The binder covers a broad surface of shikimate kinase from Buchnera aphidicola subsp. Baizongia pistaciae, made up of several helices and the loops between them, where hydrophobic patches alternate with charged side chains. It is a minibinder of 65 residues, with three helices and a trailing loop. All structures and binding effects described here are predicted by computation, and none was measured in the laboratory.

Target sequence: MTEKRNIFLIGPMGAGKSTIGRHLAQQLSMEFYDSDQEIEKRTGVDVSWIFDIEGELGFRKREQKIISEIIDKRGIVLSTGGGSILSREIRNKLSSRGVVIYLETSVEKQLVRTKKNKQRPLLQVDNTSIQTVLEELAFHRNPLYQSIADITIRMNDRSIKAIVFYIIRLLNNF

Starting binder sequence: MNKLLAALAARGPFGISLSDQYYLYRKVAKTGTPEDAALFKKVFDRNVKARFEAYARGENPNDDQ

Folding the sequences together gives this model.
């Protein structure tokens, strides 16, 4: 077939999904989507109101609908939001509609990657509390990432370019 | 709990999706005081505003994570 399969990047916040996904899509001449970006853009500034009135359940239902629409596209690279993996329907669609690439990242790397802020914080911050929450998140979510991953990339000190080329090489043998 | 709220406030509005920010803040609201929950909501609403201002400029607040 001349149509390219979808490529789905999964993994926790701070794994580099958007950066790697954008570069990968560019190298493969594919469209790139970021599901968290799509959800936020479509929900708009009313996202605070949705959480206030409908809670997490209402937000997750909208999230699931939007992600399902994106997954139905062909020949795309999709960076998925970390929480989307909690939906069995989304896991099933990702697994059946494309190649699932899990960007496995340590909590330490997540802390470093999520600290980008142009405005300087006024408070000194104890990262131990954030590390504990991220470890709890990983405990519940990592098995789900592992359950649908076709390819697992252990994120380390390699450059983005090196990781992208490594992924392309693996995809050629897949 | 106050440590978690201080840590989240210090990270600023970018680098973490709103869904993940809400999840992290919800941990505070379940186990924190009403005062901590009110501060958490103020921080979350500020982050929403800043992120949508970034989207309006054509930026992706989740990029380079």

Each candidate is made from the reference, meaning the best design so far, and is compared with it. Mutations are always in the binder, and the starting design is the first reference.

Versus the reference, A7->L is predicted to bind far better. In the binder's first helix, alanine touches target I130, whereas leucine reaches target V133 and L134. The pose shifts as well: binder A10 takes over the contact with I130 and binder Y23 meets target L86, while binder K27 loses its salt bridge to target E136. The longer aliphatic side chain probably fills a hydrophobic space that alanine leaves open. This candidate becomes the reference.

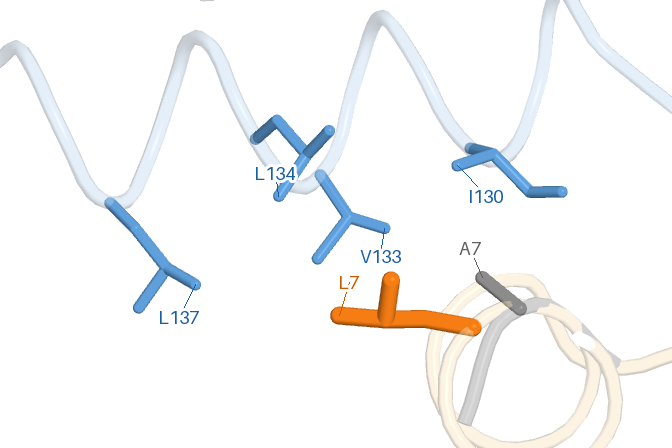
A7->L with the old binder laid onto the new pose, showing the old side chain in gray, the new one in orange, and target I130, V133, L134 and L137 in blue. These views use one predicted model apiece and draw its polar contacts as dashes; the text goes by what most predictions agree on, which may be fewer bonds.

Against the reference, L7->Y + K41->I likely loses on binding by a wide margin. Binder L7 rests against target V133 and L134, and binder K41 forms a salt bridge with target D52. The candidate cannot be placed reliably on the target, so its new contacts are unknown. Crowding by tyrosine and removal of the charge pair are both plausible causes, and the comparison cannot separate them. Neither mutation is kept.

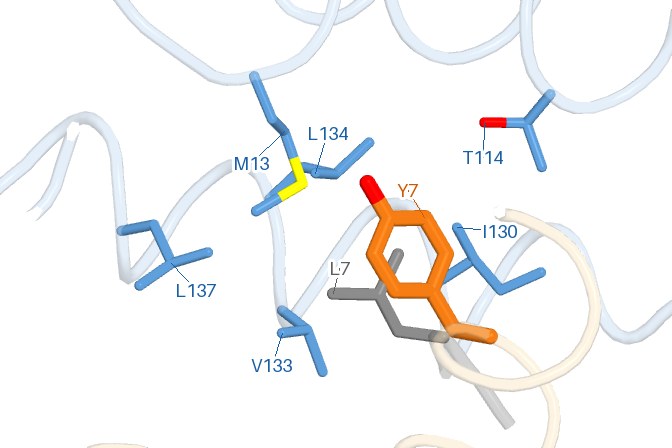
L7->Y with the candidate laid onto the earlier pose, beside target M13, I130, V133 and L134.

The predicted outcome of R11->L for engagement of the target is a large loss. Arginine, in the first helix, lies against target T114 and hydrogen-bonds to it. Leucine still touches T114 and adds target M13, but offers no polar group. This site may prefer a charged, well-hydrated side chain to a purely hydrophobic one. The reference keeps R11.

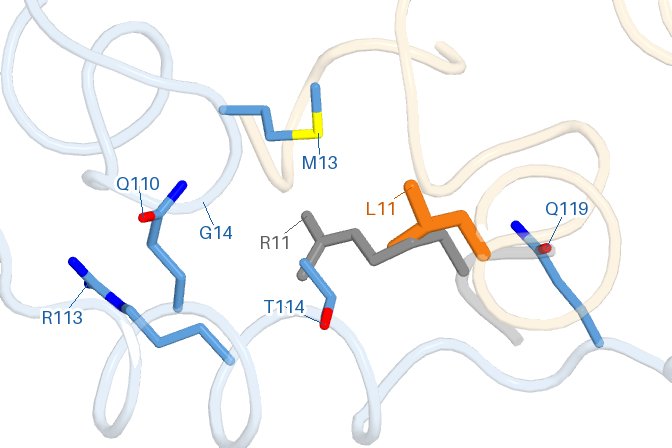
R11->L near target M13, R113, T114 and Q119.

Our calculations indicate that R11->Y + D64->N disfavors complex formation. Like leucine, tyrosine contacts target M13 and T114 without the hydrogen bond. In the binder's tail, D64 only grazes target G14 and R113, and asparagine finds no lasting partner. The result fits a preference for charge at position 11, although the tail mutation may contribute. Both are dropped.

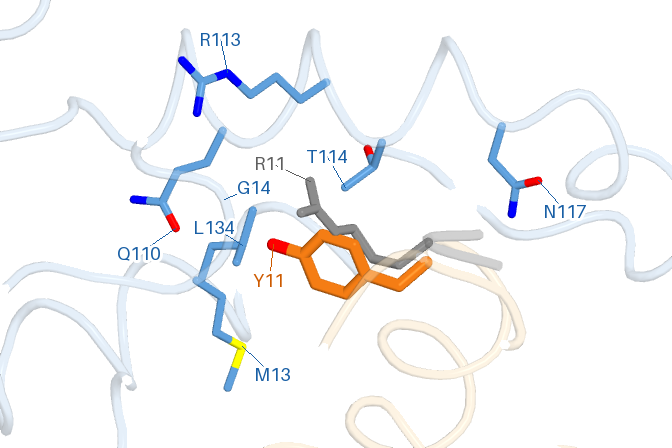
R11->Y near target M13, R113, T114 and N117.

The next candidate models L4->Y, which appears to enhance binding greatly. Leucine at this first-helix position touches only target V133. Tyrosine keeps that contact, extends along target E136 and hydrogen-bonds to it. A ring tipped with a hydroxyl seems well suited to a place where hydrophobic surface borders an acid. Nearby, binder L7 gains target M13, and the backbone of binder A10 bonds to target N117. The reference now carries Y4 and L7.

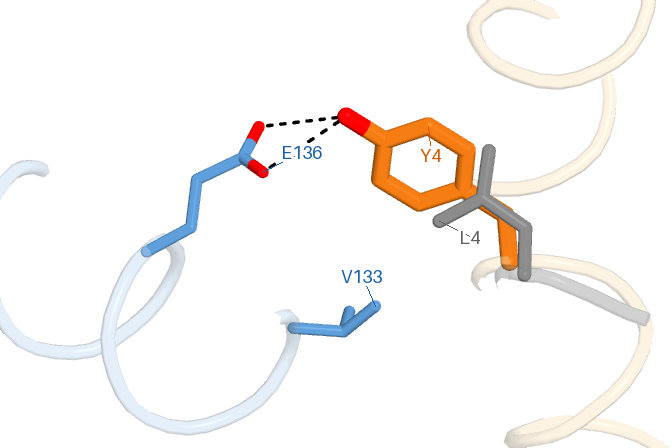
L4->Y beside target V133 and E136.

Versus the reference, S19->N is expected to bind far worse. Serine, in the second helix, nestles against target F59 and G81 and forms hydrogen bonds with target R60, E63 and the backbone of G83 and S84. With asparagine, the calculation yields no trustworthy arrangement of the complex. One possibility is that the amide cannot match serine's bonding geometry and would leave polar atoms buried without partners. S19 stays.

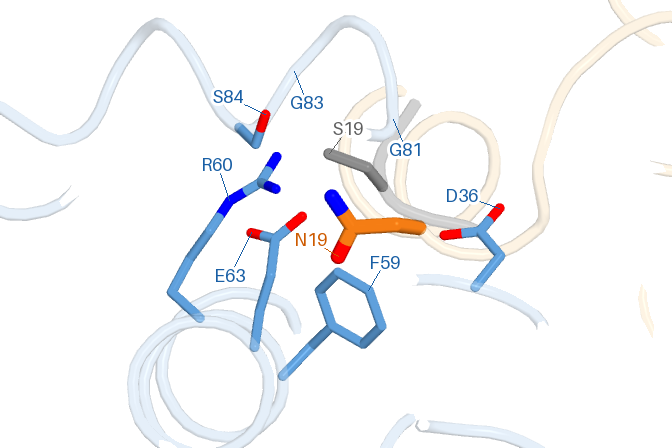
S19->N with the candidate laid onto the earlier pose, among target F59, R60, E63, G83 and S84.

Against the reference, D63->W + Q65->H likely ties on binding. Tryptophan preserves the tail's backbone hydrogen bond to target T19 but gives up the salt bridge to target R22. Glutamine bonds backbone to backbone with target G16 and K17, while histidine keeps a bond to K17, adds bonds to target S18 and D34, and touches target D36. Gains and losses may cancel, or the tail may matter little. The reference is unchanged.

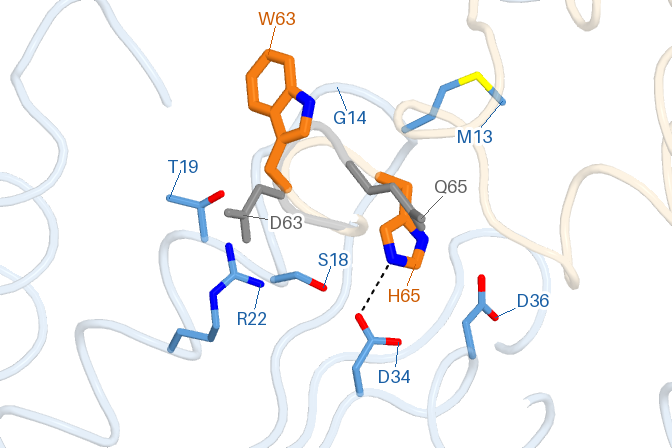
D63->W + Q65->H with target S18, T19, R22, D34 and D36.

For engagement of the target, the computed outcome of V43->F is essentially no change. Valine in the third helix just brushes target L122, and phenylalanine settles against both L122 and L123. Elsewhere, binder L18 loses its contacts with target D36 and F59, which may offset the added hydrophobic surface. The mutation is not carried forward.

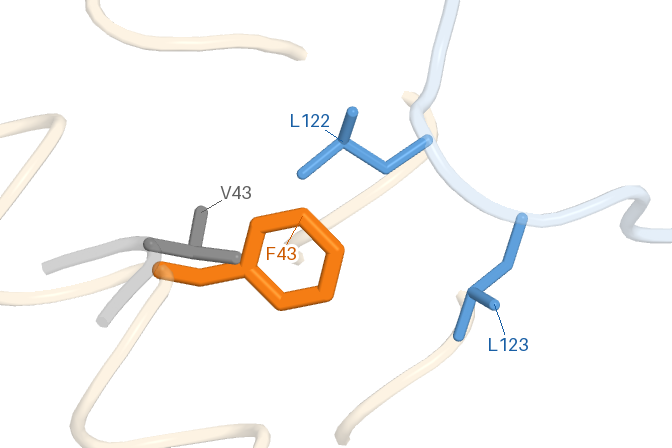
V43->F beside target L122 and L123.

Our calculations indicate that N60->E is about neutral toward complex formation. Asparagine in the tail leans on target R22, and glutamate forms salt bridges with the target's R22 and K41. The charges are complementary, but pairing them means shedding water and restraining flexible side chains, which could consume the benefit. The reference retains N60.

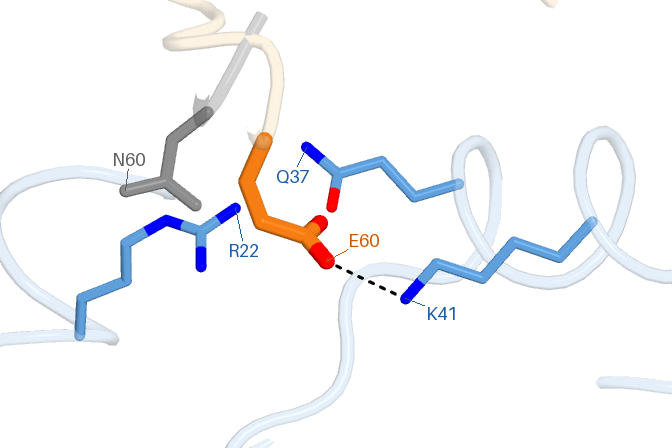
N60->E with target R22, Q37 and K41.

When R11->E is modeled, it appears to leave binding much as it is. Arginine's contact with target M13 and its hydrogen bond to target T114 disappear. Glutamate still lies against T114, keeps the backbone bond to target N117, and forms a salt bridge with target R113. Together with the leucine and tyrosine candidates, this suggests that either charge can serve here if it finds a polar partner, and that the T114 hydrogen bond is replaceable. R11 remains in the reference.

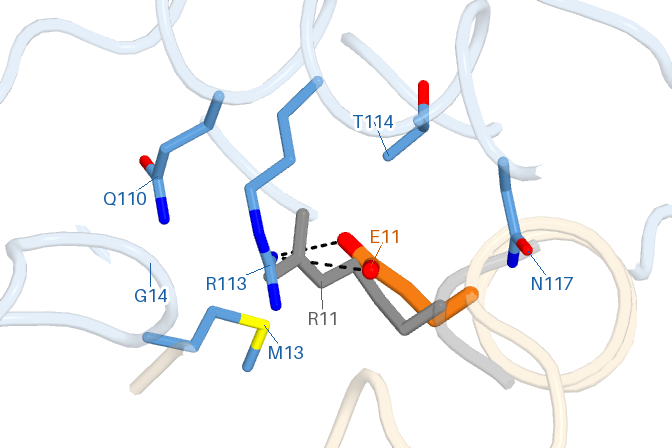
R11->E among target M13, R113, T114 and N117.

Versus the reference, L39->R is predicted to bind about equally well. Leucine in the third helix touches target L123, whereas arginine makes no persistent contact with the target. That hydrophobic contact seems dispensable, though changes elsewhere, such as a backbone hydrogen bond from binder L18 to target E40, could compensate. The candidate is set aside.

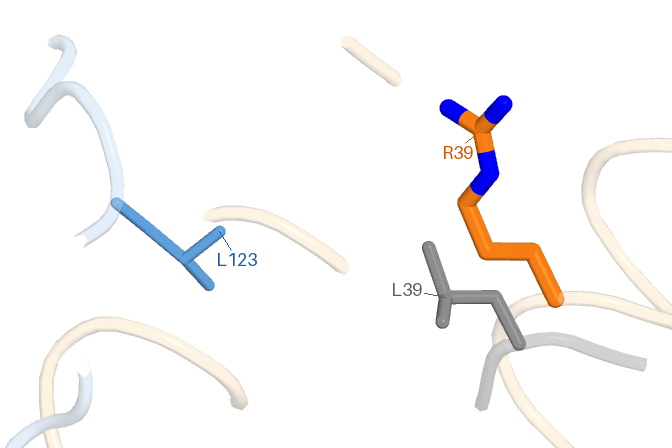
L39->R next to target L123.

Against the reference, S19->F likely comes out even on binding. Serine's hydrogen bonds vanish, and the ring instead lies against target E56, F59, R60, G83 and L86. Size alone therefore cannot explain the asparagine result. The site seems to accept either a small hydroxyl with well-matched partners or an aromatic ring that buries enough surface to make up for them. The reference keeps serine.

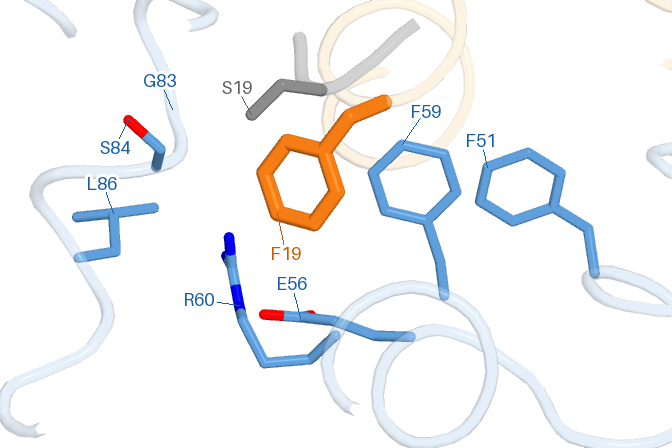
S19->F among target E56, F59, R60, G83 and L86.

The expected outcome of L7->W for engagement of the target is a large loss. Leucine contacts target M13, V133 and L134. Tryptophan gives up M13 and adds target I130 and L137, while binder R11 also loses M13 and binder K3 moves from target S129 to T132. The bulky indole may displace the first helix from its best fit, despite reaching additional hydrophobic residues. This would also be consistent with the earlier candidate containing Y7. L7 is retained.

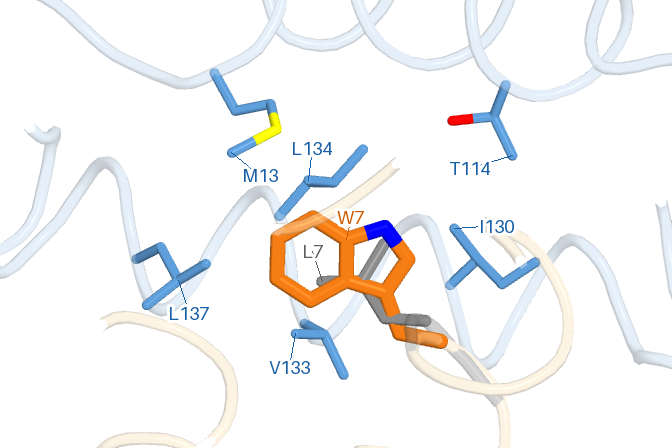
L7->W with target M13, I130, V133, L134 and L137.

Our calculations indicate that Y4->I disfavors complex formation. Isoleucine stays against target V133 but loses both the contact and the hydrogen bond with target E136, and neighboring binder K3 loses its salt bridge to the same glutamate. Isoleucine thus resembles the original leucine, supporting the inference that tyrosine's advantage lies in reaching E136. Y4 stays.

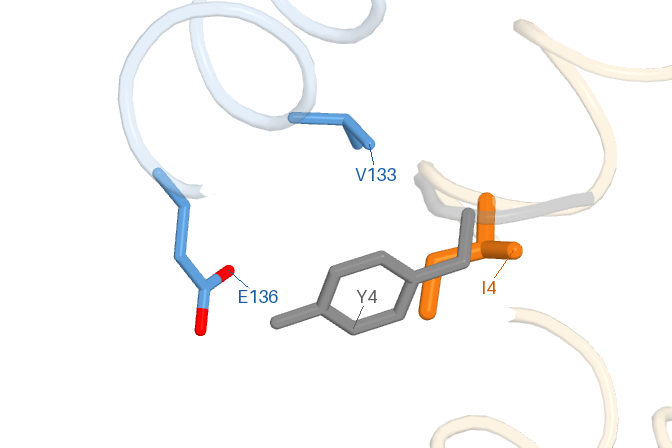
Y4->I beside target V133 and E136.

Modeled in this case is K3->T, and it appears to impair binding. Lysine in the first helix runs along target S129 and V133 and ends in a salt bridge with target E136. Threonine, short and uncharged, keeps only S129. Both the length of lysine and its positive charge probably matter here, and the reference keeps it.

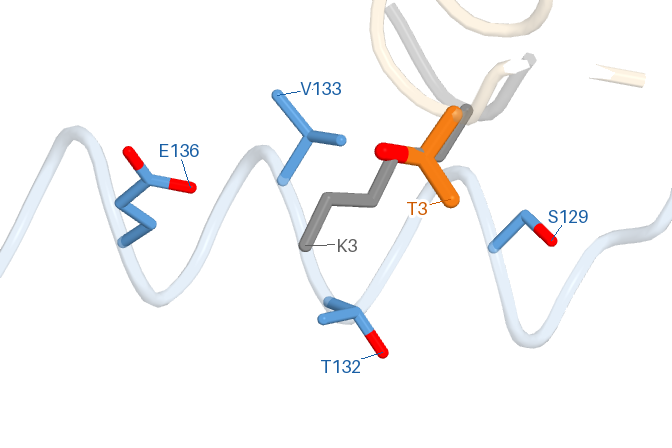
K3->T near target S129, T132, V133 and E136.

Versus the reference, A9->I + Y22->F is predicted to bind better. Alanine in the first helix touches only target L123, while isoleucine spans P121, L123 and V125 of that target loop. In the second helix, phenylalanine keeps tyrosine's contacts with target I50, F51, G55, E56 and F59, and replaces a hydrogen bond to the backbone of target V47 with nonpolar contact to that residue. Both mutations plausibly improve the hydrophobic fit, but neither is tested alone, so neither can take the credit. Both enter the reference.

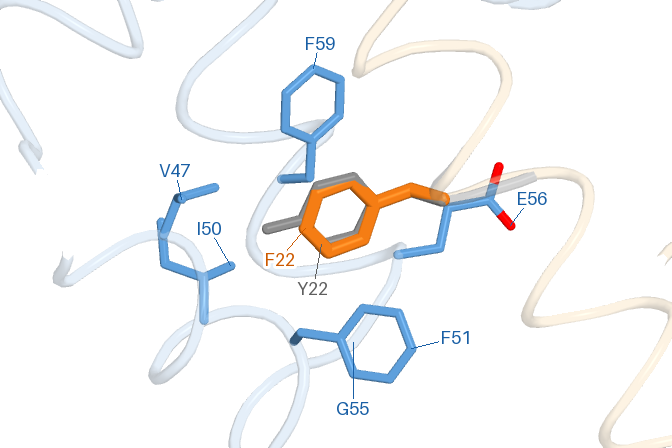
Y22->F among target V47, I50, F51, G55, E56 and F59.

Against this reference, Y55->L likely ties on binding. Both side chains sit against target Q37 and E40 from the third helix, but only tyrosine hydrogen-bonds to E40. With leucine, binder R51 gains a salt bridge to target D36, so the lost bond may be either unimportant or compensated. The mutation is not adopted.

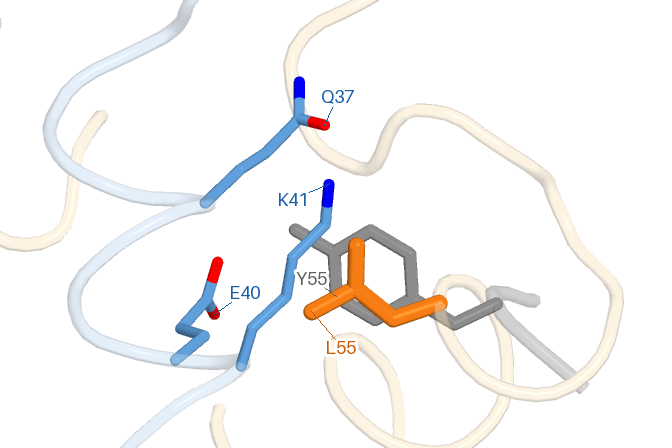
Y55->L beside target Q37, E40 and K41.

The best design overall carries L4->Y + A7->L + A9->I + Y22->F and is predicted to bind far better than the starting design, with a confidently modeled interface.

Final binder sequence: MNKYLALLIARGPFGISLSDQFYLYRKVAKTGTPEDAALFKKVFDRNVKARFEAYARGENPNDDQ

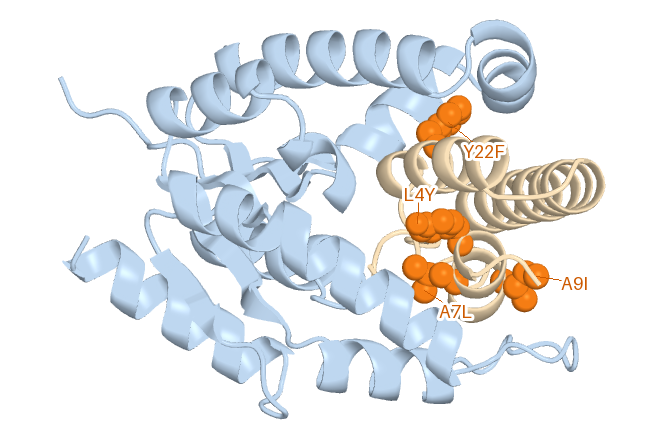
The whole final complex, with the target in pale blue, the binder in pale orange, and side chains that differ from the start as orange spheres.

The predictions favor a binder whose first helix fits closely against the target from S129 to E136. Binder position 7 does best with a medium aliphatic side chain, leucine, against target M13, V133 and L134, where alanine seems too small and tryptophan too large. Tyrosine at position 4 and lysine at position 3 each cover target V133 while making a polar bond to E136, and the shorter replacements tried there fare worse. Position 11 accepts arginine or glutamate near target R113 and T114.

In the second helix, the predictions favor hydrogen-bonding serine or space-filling phenylalanine at binder position 19. They also favor phenylalanine at position 22, against target V47, I50, F51 and F59, in combination with isoleucine at position 9, against target P121, L123 and V125. Binder positions 39, 43, 55, 60, 63 and 65 tolerate the mutations tried, and new contacts there bring no predicted gain. The choices to avoid are bulky aromatics at position 7, leucine and probably tyrosine at 11, asparagine at 19, and side chains at 3 or 4 that fall short of target E136.